Scientist: The target is bacterial bS20, a protein of the small ribosomal subunit. What is the site like?

Colleague: It is mostly helical and rich in lysine and arginine, with some hydrophobic side chains among them. Every structure and binding verdict here comes from computation, not measurement.

Scientist: The target sequence is MPNIQSAKKRLRQSLVRRGRNRSAKSTIKTAIKRLQASVQAKEFDAARAQLTSLSKLLDQTASKGIIHSNKASRTKSRLSHFVKKAAAA

The starting minibinder, our first parent sequence, is SDEGERIHRAIAAQLRRDIERLRELKRELARAAEADEDSLEEQIFDLADAVARTLLDQMDKASSKGQERTLVAVAQFNGALTD

Structure prediction before any mutation:
Amino acid sequence: MPNIQSAKKRLRQSLVRRGRNRSAKSTIKTAIKRLQASVQAKEFDAARAQLTSLSKLLDQTASKGIIHSNKASRTKSRLSHFVKKAAAA
Amino acid sequence: SDEGERIHRAIAAQLRRDIERLRELKRELARAAEADEDSLEEQIFDLADAVARTLLDQMDKASSKGQERTLVAVAQFNGALTD
Repeated sequence: MPNIQSAKKRLRQSLVRRGRNRSAKSTIKTAIKRLQASVQAKEFDAARAQLTSLSKLLDQTASKGIIHSNKASRTKSRLSHFVKKAAAA
Repeated sequence: SDEGERIHRAIAAQLRRDIERLRELKRELARAAEADEDSLEEQIFDLADAVARTLLDQMDKASSKGQERTLVAVAQFNGALTD
């Protein structure tokens, strides 16, 4: 049976890790909103640059296990298509 | 005391309900449409955070019998998060 002090330490570490993961997910959401705003404003050079940075962030976040790699791949694909379609209109 | 023991049992019961709610939310997230994922993830985070903080508080305050209950709840909580 694990002792109470070890259980406390692990639980506190879990709280810190969850907070950091939430923060990383929030950063991704903010970057997506910025990309969507650039597309809405028809600033496609900015949108393409933002997509490149966001793709790197998604891959980095997935490599840390914070999001599943399949989620990162689907999100990159959807946003790339979104930018391409909007630029072609 | 008898009053303290009644309070600890009530907290343990609420923790069990919250952990079950956490399992339900995770099942819902697994089948959720992409548009609903963010809201469900926020609910899971908030509930898991509240449960973890309650467990830490109970480990600081519990009698020897209360510590046993709390460690069982910690195990159930950890199981819910890895499912």

Tell me plainly whether the binder substitutions R53V and L56R together help or harm binding.

Colleague: They harm it badly in the prediction. Binder Leu56 rests against target Lys8, Leu11 and Arg12, while binder Arg53 grazes target Leu15. The mutant cannot be placed reliably. Arginine at 56 may be repelled by its basic neighbours, but the two effects aren't separated.

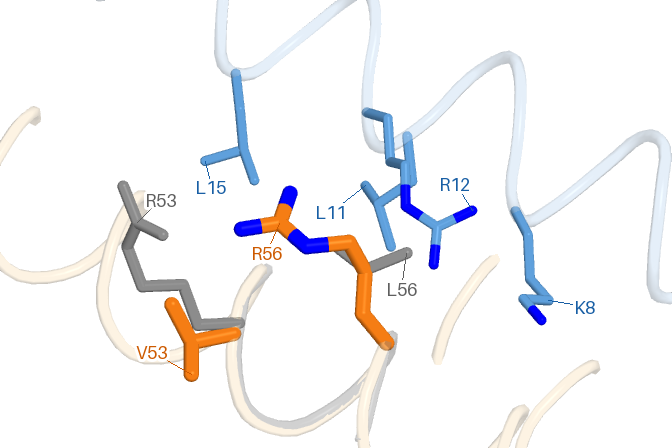
L56R and R53V are laid onto the parent's pose, with old side chains gray, new ones orange, and target Lys8, Leu11, Arg12 and Leu15 blue. These views use one predicted model apiece and draw its polar contacts as dashes; the text counts only contacts that most of the models share.

Scientist: Does E41R make the binder less effective?

Colleague: Yes, it is predicted to be less effective. Binder Glu41 only brushes target Lys25, and arginine finds no lasting partner. Binder Glu37 also loses its salt bridge to target Lys71. Added positive charge probably suits this basic surface poorly.

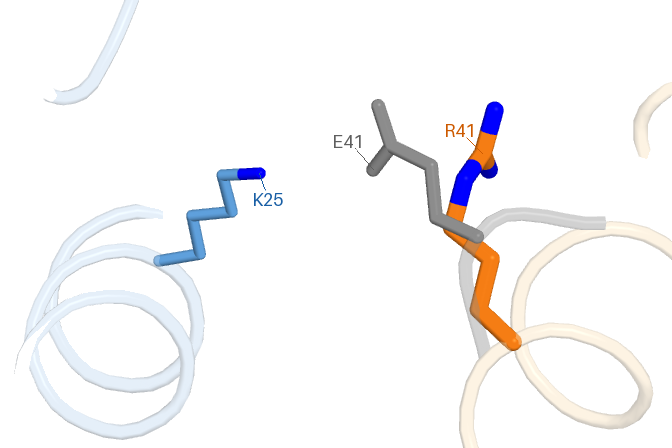
E41R is shown with target Lys25.

Scientist: Any binding benefit from L55F?

Colleague: None, it's a large predicted liability. Binder Leu55 sits against target Leu11, and with phenylalanine no dependable pose emerges. The ring may be too bulky to fit.

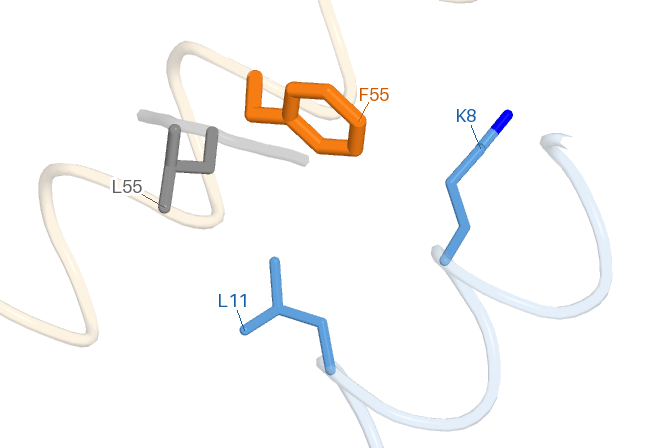
L55F is shown with target Lys8 and Leu11.

Scientist: Is E42F with D60E likely to hurt the interaction?

Colleague: No, it is expected to stay about the same. Binder position 42 trades a salt bridge to target Arg22 for packing along Arg22, Lys25, Ser26 and Lys29. Binder Glu60 keeps the aspartate's bridge to target Lys8 and also reaches Arg12. The extra contacts bring no clear gain, so neither substitution is kept.

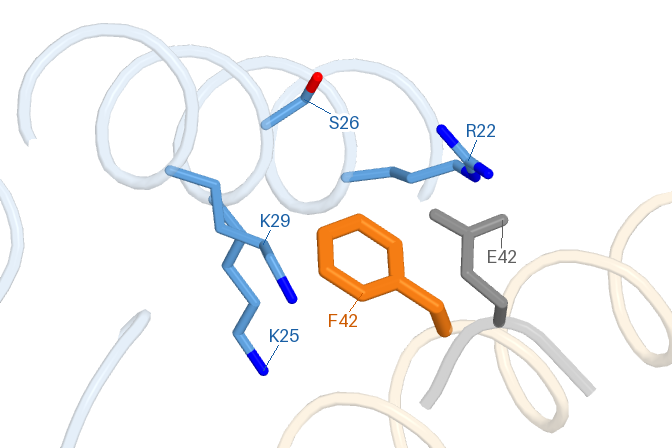
E42F is shown with target Arg22, Lys25, Ser26 and Lys29.

Scientist: Relative to the parent sequence, does the mutant with A52V and L56M bind more tightly or more loosely?

Colleague: More loosely, as modelled. Binder Val52 touches target Leu11 and Leu15 just as alanine does. Binder Met56 retains target Leu11 and Arg12 but loses Lys8. Either substitution could disturb a close fit, even though both are hydrophobic.

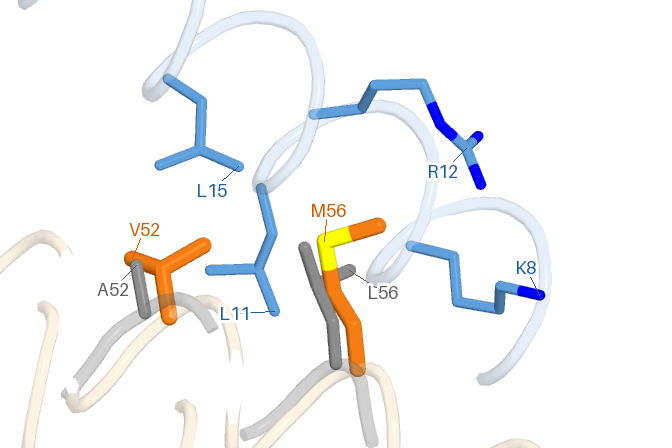
L56M and A52V are shown with target Lys8, Leu11, Arg12 and Leu15.

Scientist: Sort L56K with L71M: stronger binder, weaker binder, or no change?

Colleague: A far weaker predicted binder, with no trustworthy pose. In the parent sequence, Leu71 meets target Met1 and Ile4, and Leu56 covers target Leu11. Positive charge at 56 is again a suspect, though the methionine may contribute.

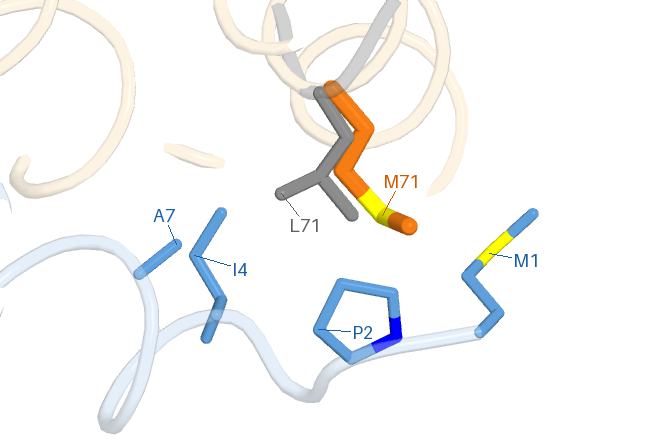
L71M is laid onto the parent's pose beside target Met1, Pro2, Ile4 and Ala7.

Scientist: Does D38Y help or harm?

Colleague: Neither, really, in the prediction. Tyrosine gives up binder Asp38's salt bridge to target Lys29 but still lies against that lysine, so the bridge seems dispensable. The parent sequence stays.

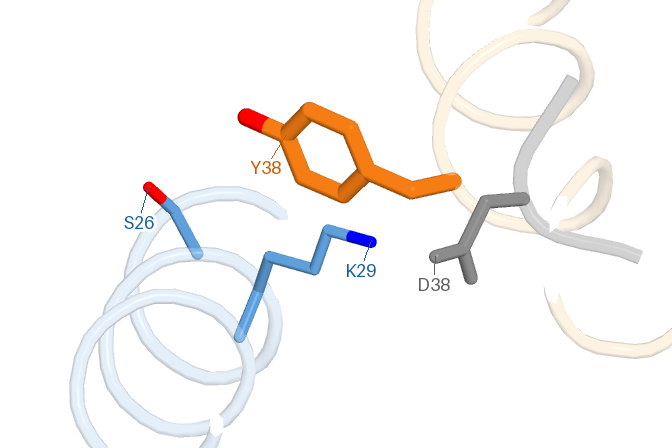
D38Y is shown with target Ser26 and Lys29.

Scientist: Does E37F leave the binder less effective?

Colleague: Yes, computed binding is weaker. Binder Glu37 forms a salt bridge with target Lys71, which phenylalanine hardly reaches. The ring apparently offers little to replace the lost attraction.

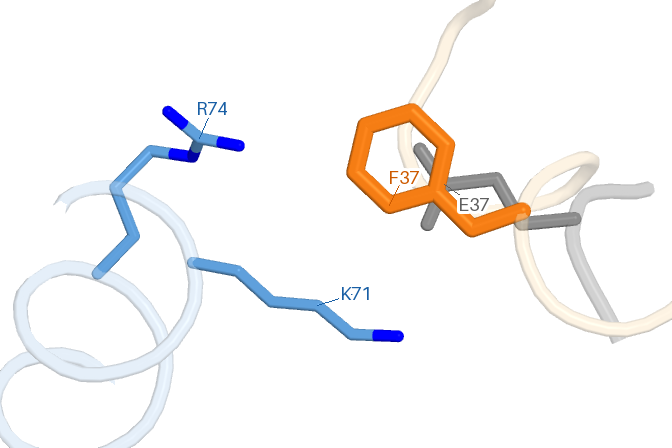
E37F is shown with target Lys71 and Arg74.

Scientist: Any benefit from L55G with N78D?

Colleague: None, the pair is a predicted liability. Glycine loses most of binder Leu55's contact with target Leu11, and binder Phe77 comes off that leucine too. Aspartate loses binder Asn78's faint touch on target Arg10. Alongside L55F, this suggests that position 55 needs about a leucine's bulk, though N78D may share the blame.

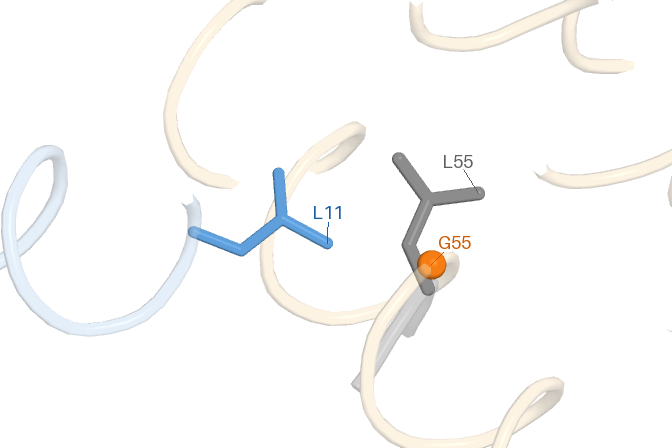
L55G is shown with target Leu11.

Scientist: Are R53L and N78L together likely to hurt?

Colleague: No, they are predicted to help, and this mutant becomes the parent sequence. Binder Leu53 settles against target Leu15, which arginine only grazes, while binder position 78 moves its light touch from target Arg10 to Leu11. The pose shifts, so binder Asp38 pairs with target Lys71, and binder Phe45 gains contact with target Asn21 and a backbone hydrogen bond to Arg22. The binder's third helix gives up some packing against target Ile4 and Leu11. Replacing a positive charge with leucine beside Leu15 is a plausible cause, but neither substitution is tested alone.

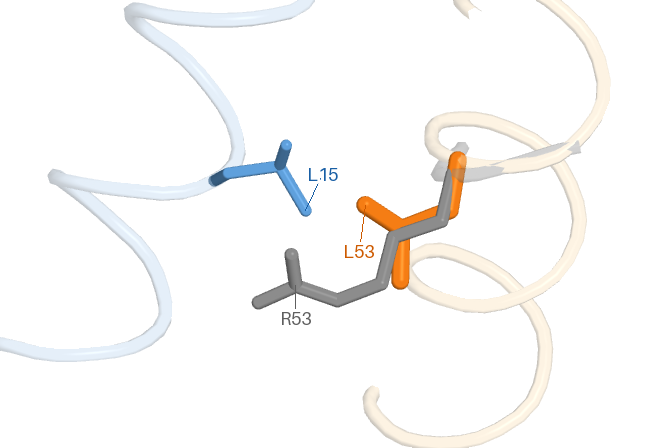
R53L is shown with target Leu15.

Scientist: Against this new parent sequence, is the D46H mutant tighter or looser?

Colleague: Much looser, by prediction. Binder Asp46 makes a salt bridge to target Arg22, whereas histidine scarcely meets it. The pose moves again, undoing the contacts just gained by binder Asp38 and Phe45. That acid appears to anchor the arrangement.

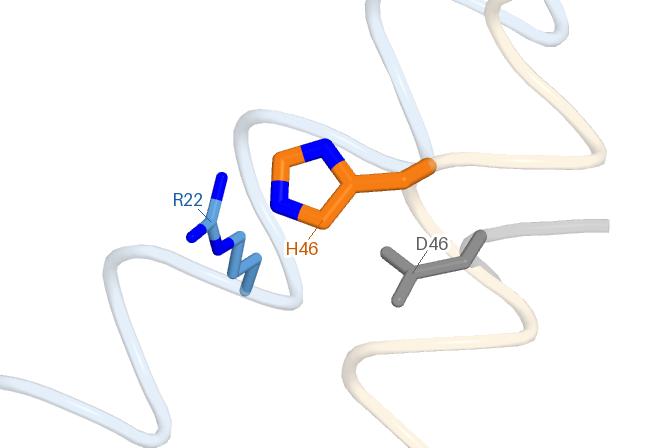
D46H is shown with target Arg22.

Scientist: Where does F45D fall: stronger, weaker, or no change?

Colleague: Stronger in the model, and it joins the parent sequence. Binder Phe45 spans target Arg18, Asn21 and Arg22. Aspartate keeps only the Arg18 contact, while binder Glu34 gains packing against target Arg74. The contacts alone don't explain the gain, but negative charge near the arginines may.

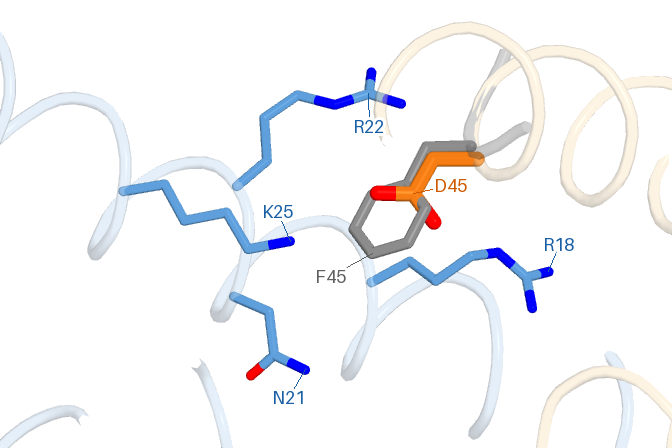
F45D is shown with target Arg18, Asn21, Arg22 and Lys25.

Scientist: Plainly, do S63K and T70I help or harm?

Colleague: Neither, as predicted binding is about level, and they are not kept. Neither binder position holds a target contact before or after. Binder Glu37 and Glu42 lose their bridges to target Lys71 and Arg22 without evident cost, so Glu37's charge may matter more than that particular pairing.

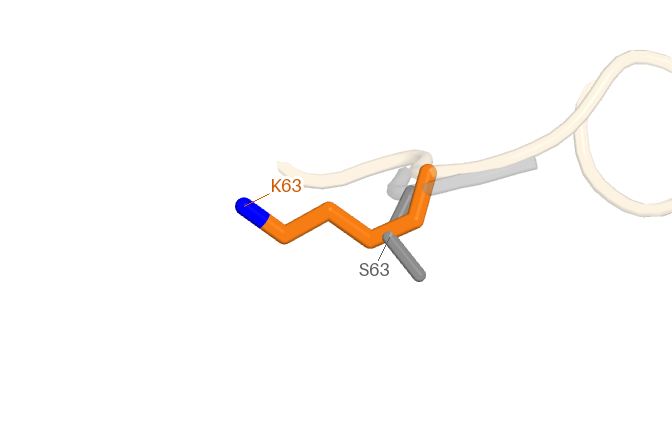
S63K is shown, with no target residue close enough to draw.

Scientist: Does G79A make the binder less effective?

Colleague: No, it is modelled as about equally effective, and glycine stays. Binder Gly79 skims target Arg10, and alanine has no stable contact. Binder Val72 gains contact with target Met1, to little effect.

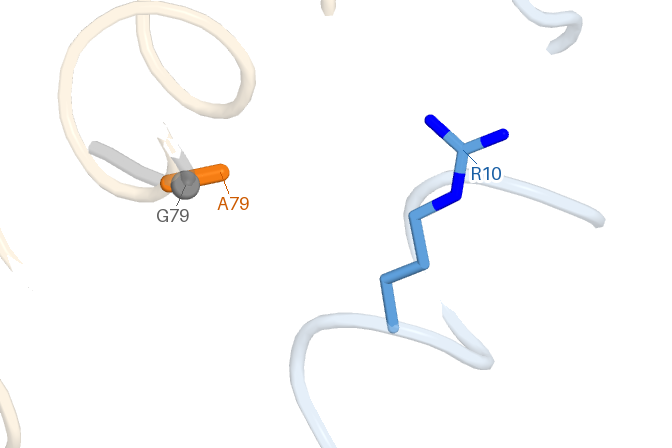
G79A is shown with target Arg10.

Scientist: Any benefit from E42R with A52I?

Colleague: None, predicted binding falls. Arginine forfeits binder Glu42's bridge to target Arg22, and binder Glu41 loses its bridge to target Lys25. Binder Ile52 adds target Leu11 to alanine's Leu15 contact. Since losing the Glu42 bridge is tolerated elsewhere, positive charge at 42 or crowding at 52 seems the likelier cause.

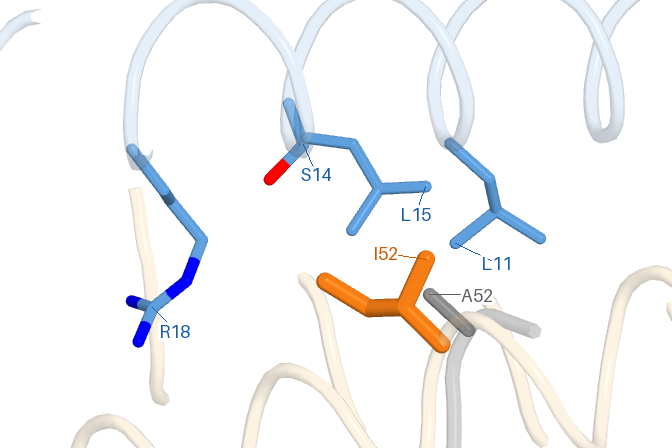
A52I is shown with target Leu11, Ser14, Leu15 and Arg18.

Scientist: Is K61R likely to hurt the interaction?

Colleague: No, it is expected to stay much the same, and lysine stays. Neither side chain engages the target steadily. Binder Glu42's bridge to target Arg22 again disappears without clear cost.

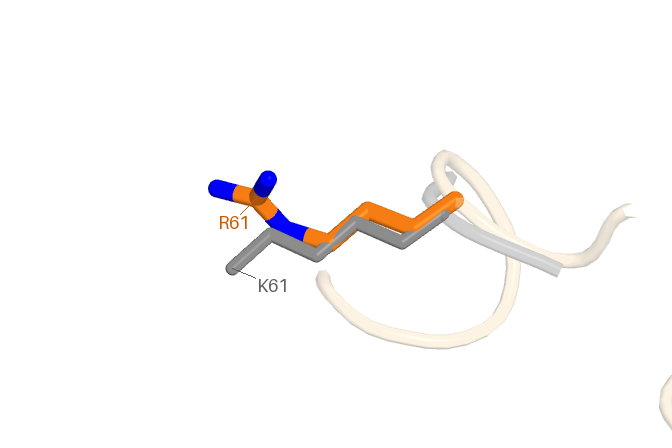
K61R is shown, with no target residue near enough to draw.

Scientist: Which design is best overall?

Colleague: The one carrying F45D, R53L and N78L, predicted to bind far better than the start, with a confidently modelled interface. Its sequence is SDEGERIHRAIAAQLRRDIERLRELKRELARAAEADEDSLEEQIDDLADAVALTLLDQMDKASSKGQERTLVAVAQFLGALTD

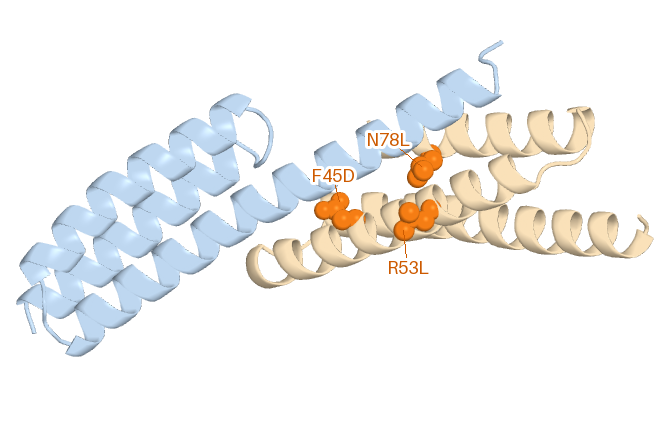
The final complex has the target in pale blue, the binder in pale orange, and side chains that differ from the start as orange spheres.

Scientist: What does this target want from a binder?

Colleague: The predictions favor a helix, here the binder's second, with an acidic stretch followed by a hydrophobic one. Binder Glu34, Glu37 and Asp38 face target Lys71 and Arg74, and binder Glu41 pairs with target Lys25. Binder Asp45, Asp46 and Asp49 meet target Arg18 and Arg22. Single substitutions support acids at 37, 45 and especially 46, while 38 tolerates tyrosine.

Further along, binder Ala52 and Leu53 cover target Leu15, while binder Leu55, Leu56 and Met59 gather around target Leu11, and binder Asp60 pairs with target Lys8. The predictions favor a small residue at 52 and leucines at 53, 55 and 56, though much of that evidence comes from paired substitutions. They argue against phenylalanine at 37 or 55, and against positive charge at 41 and probably at 42 and 56.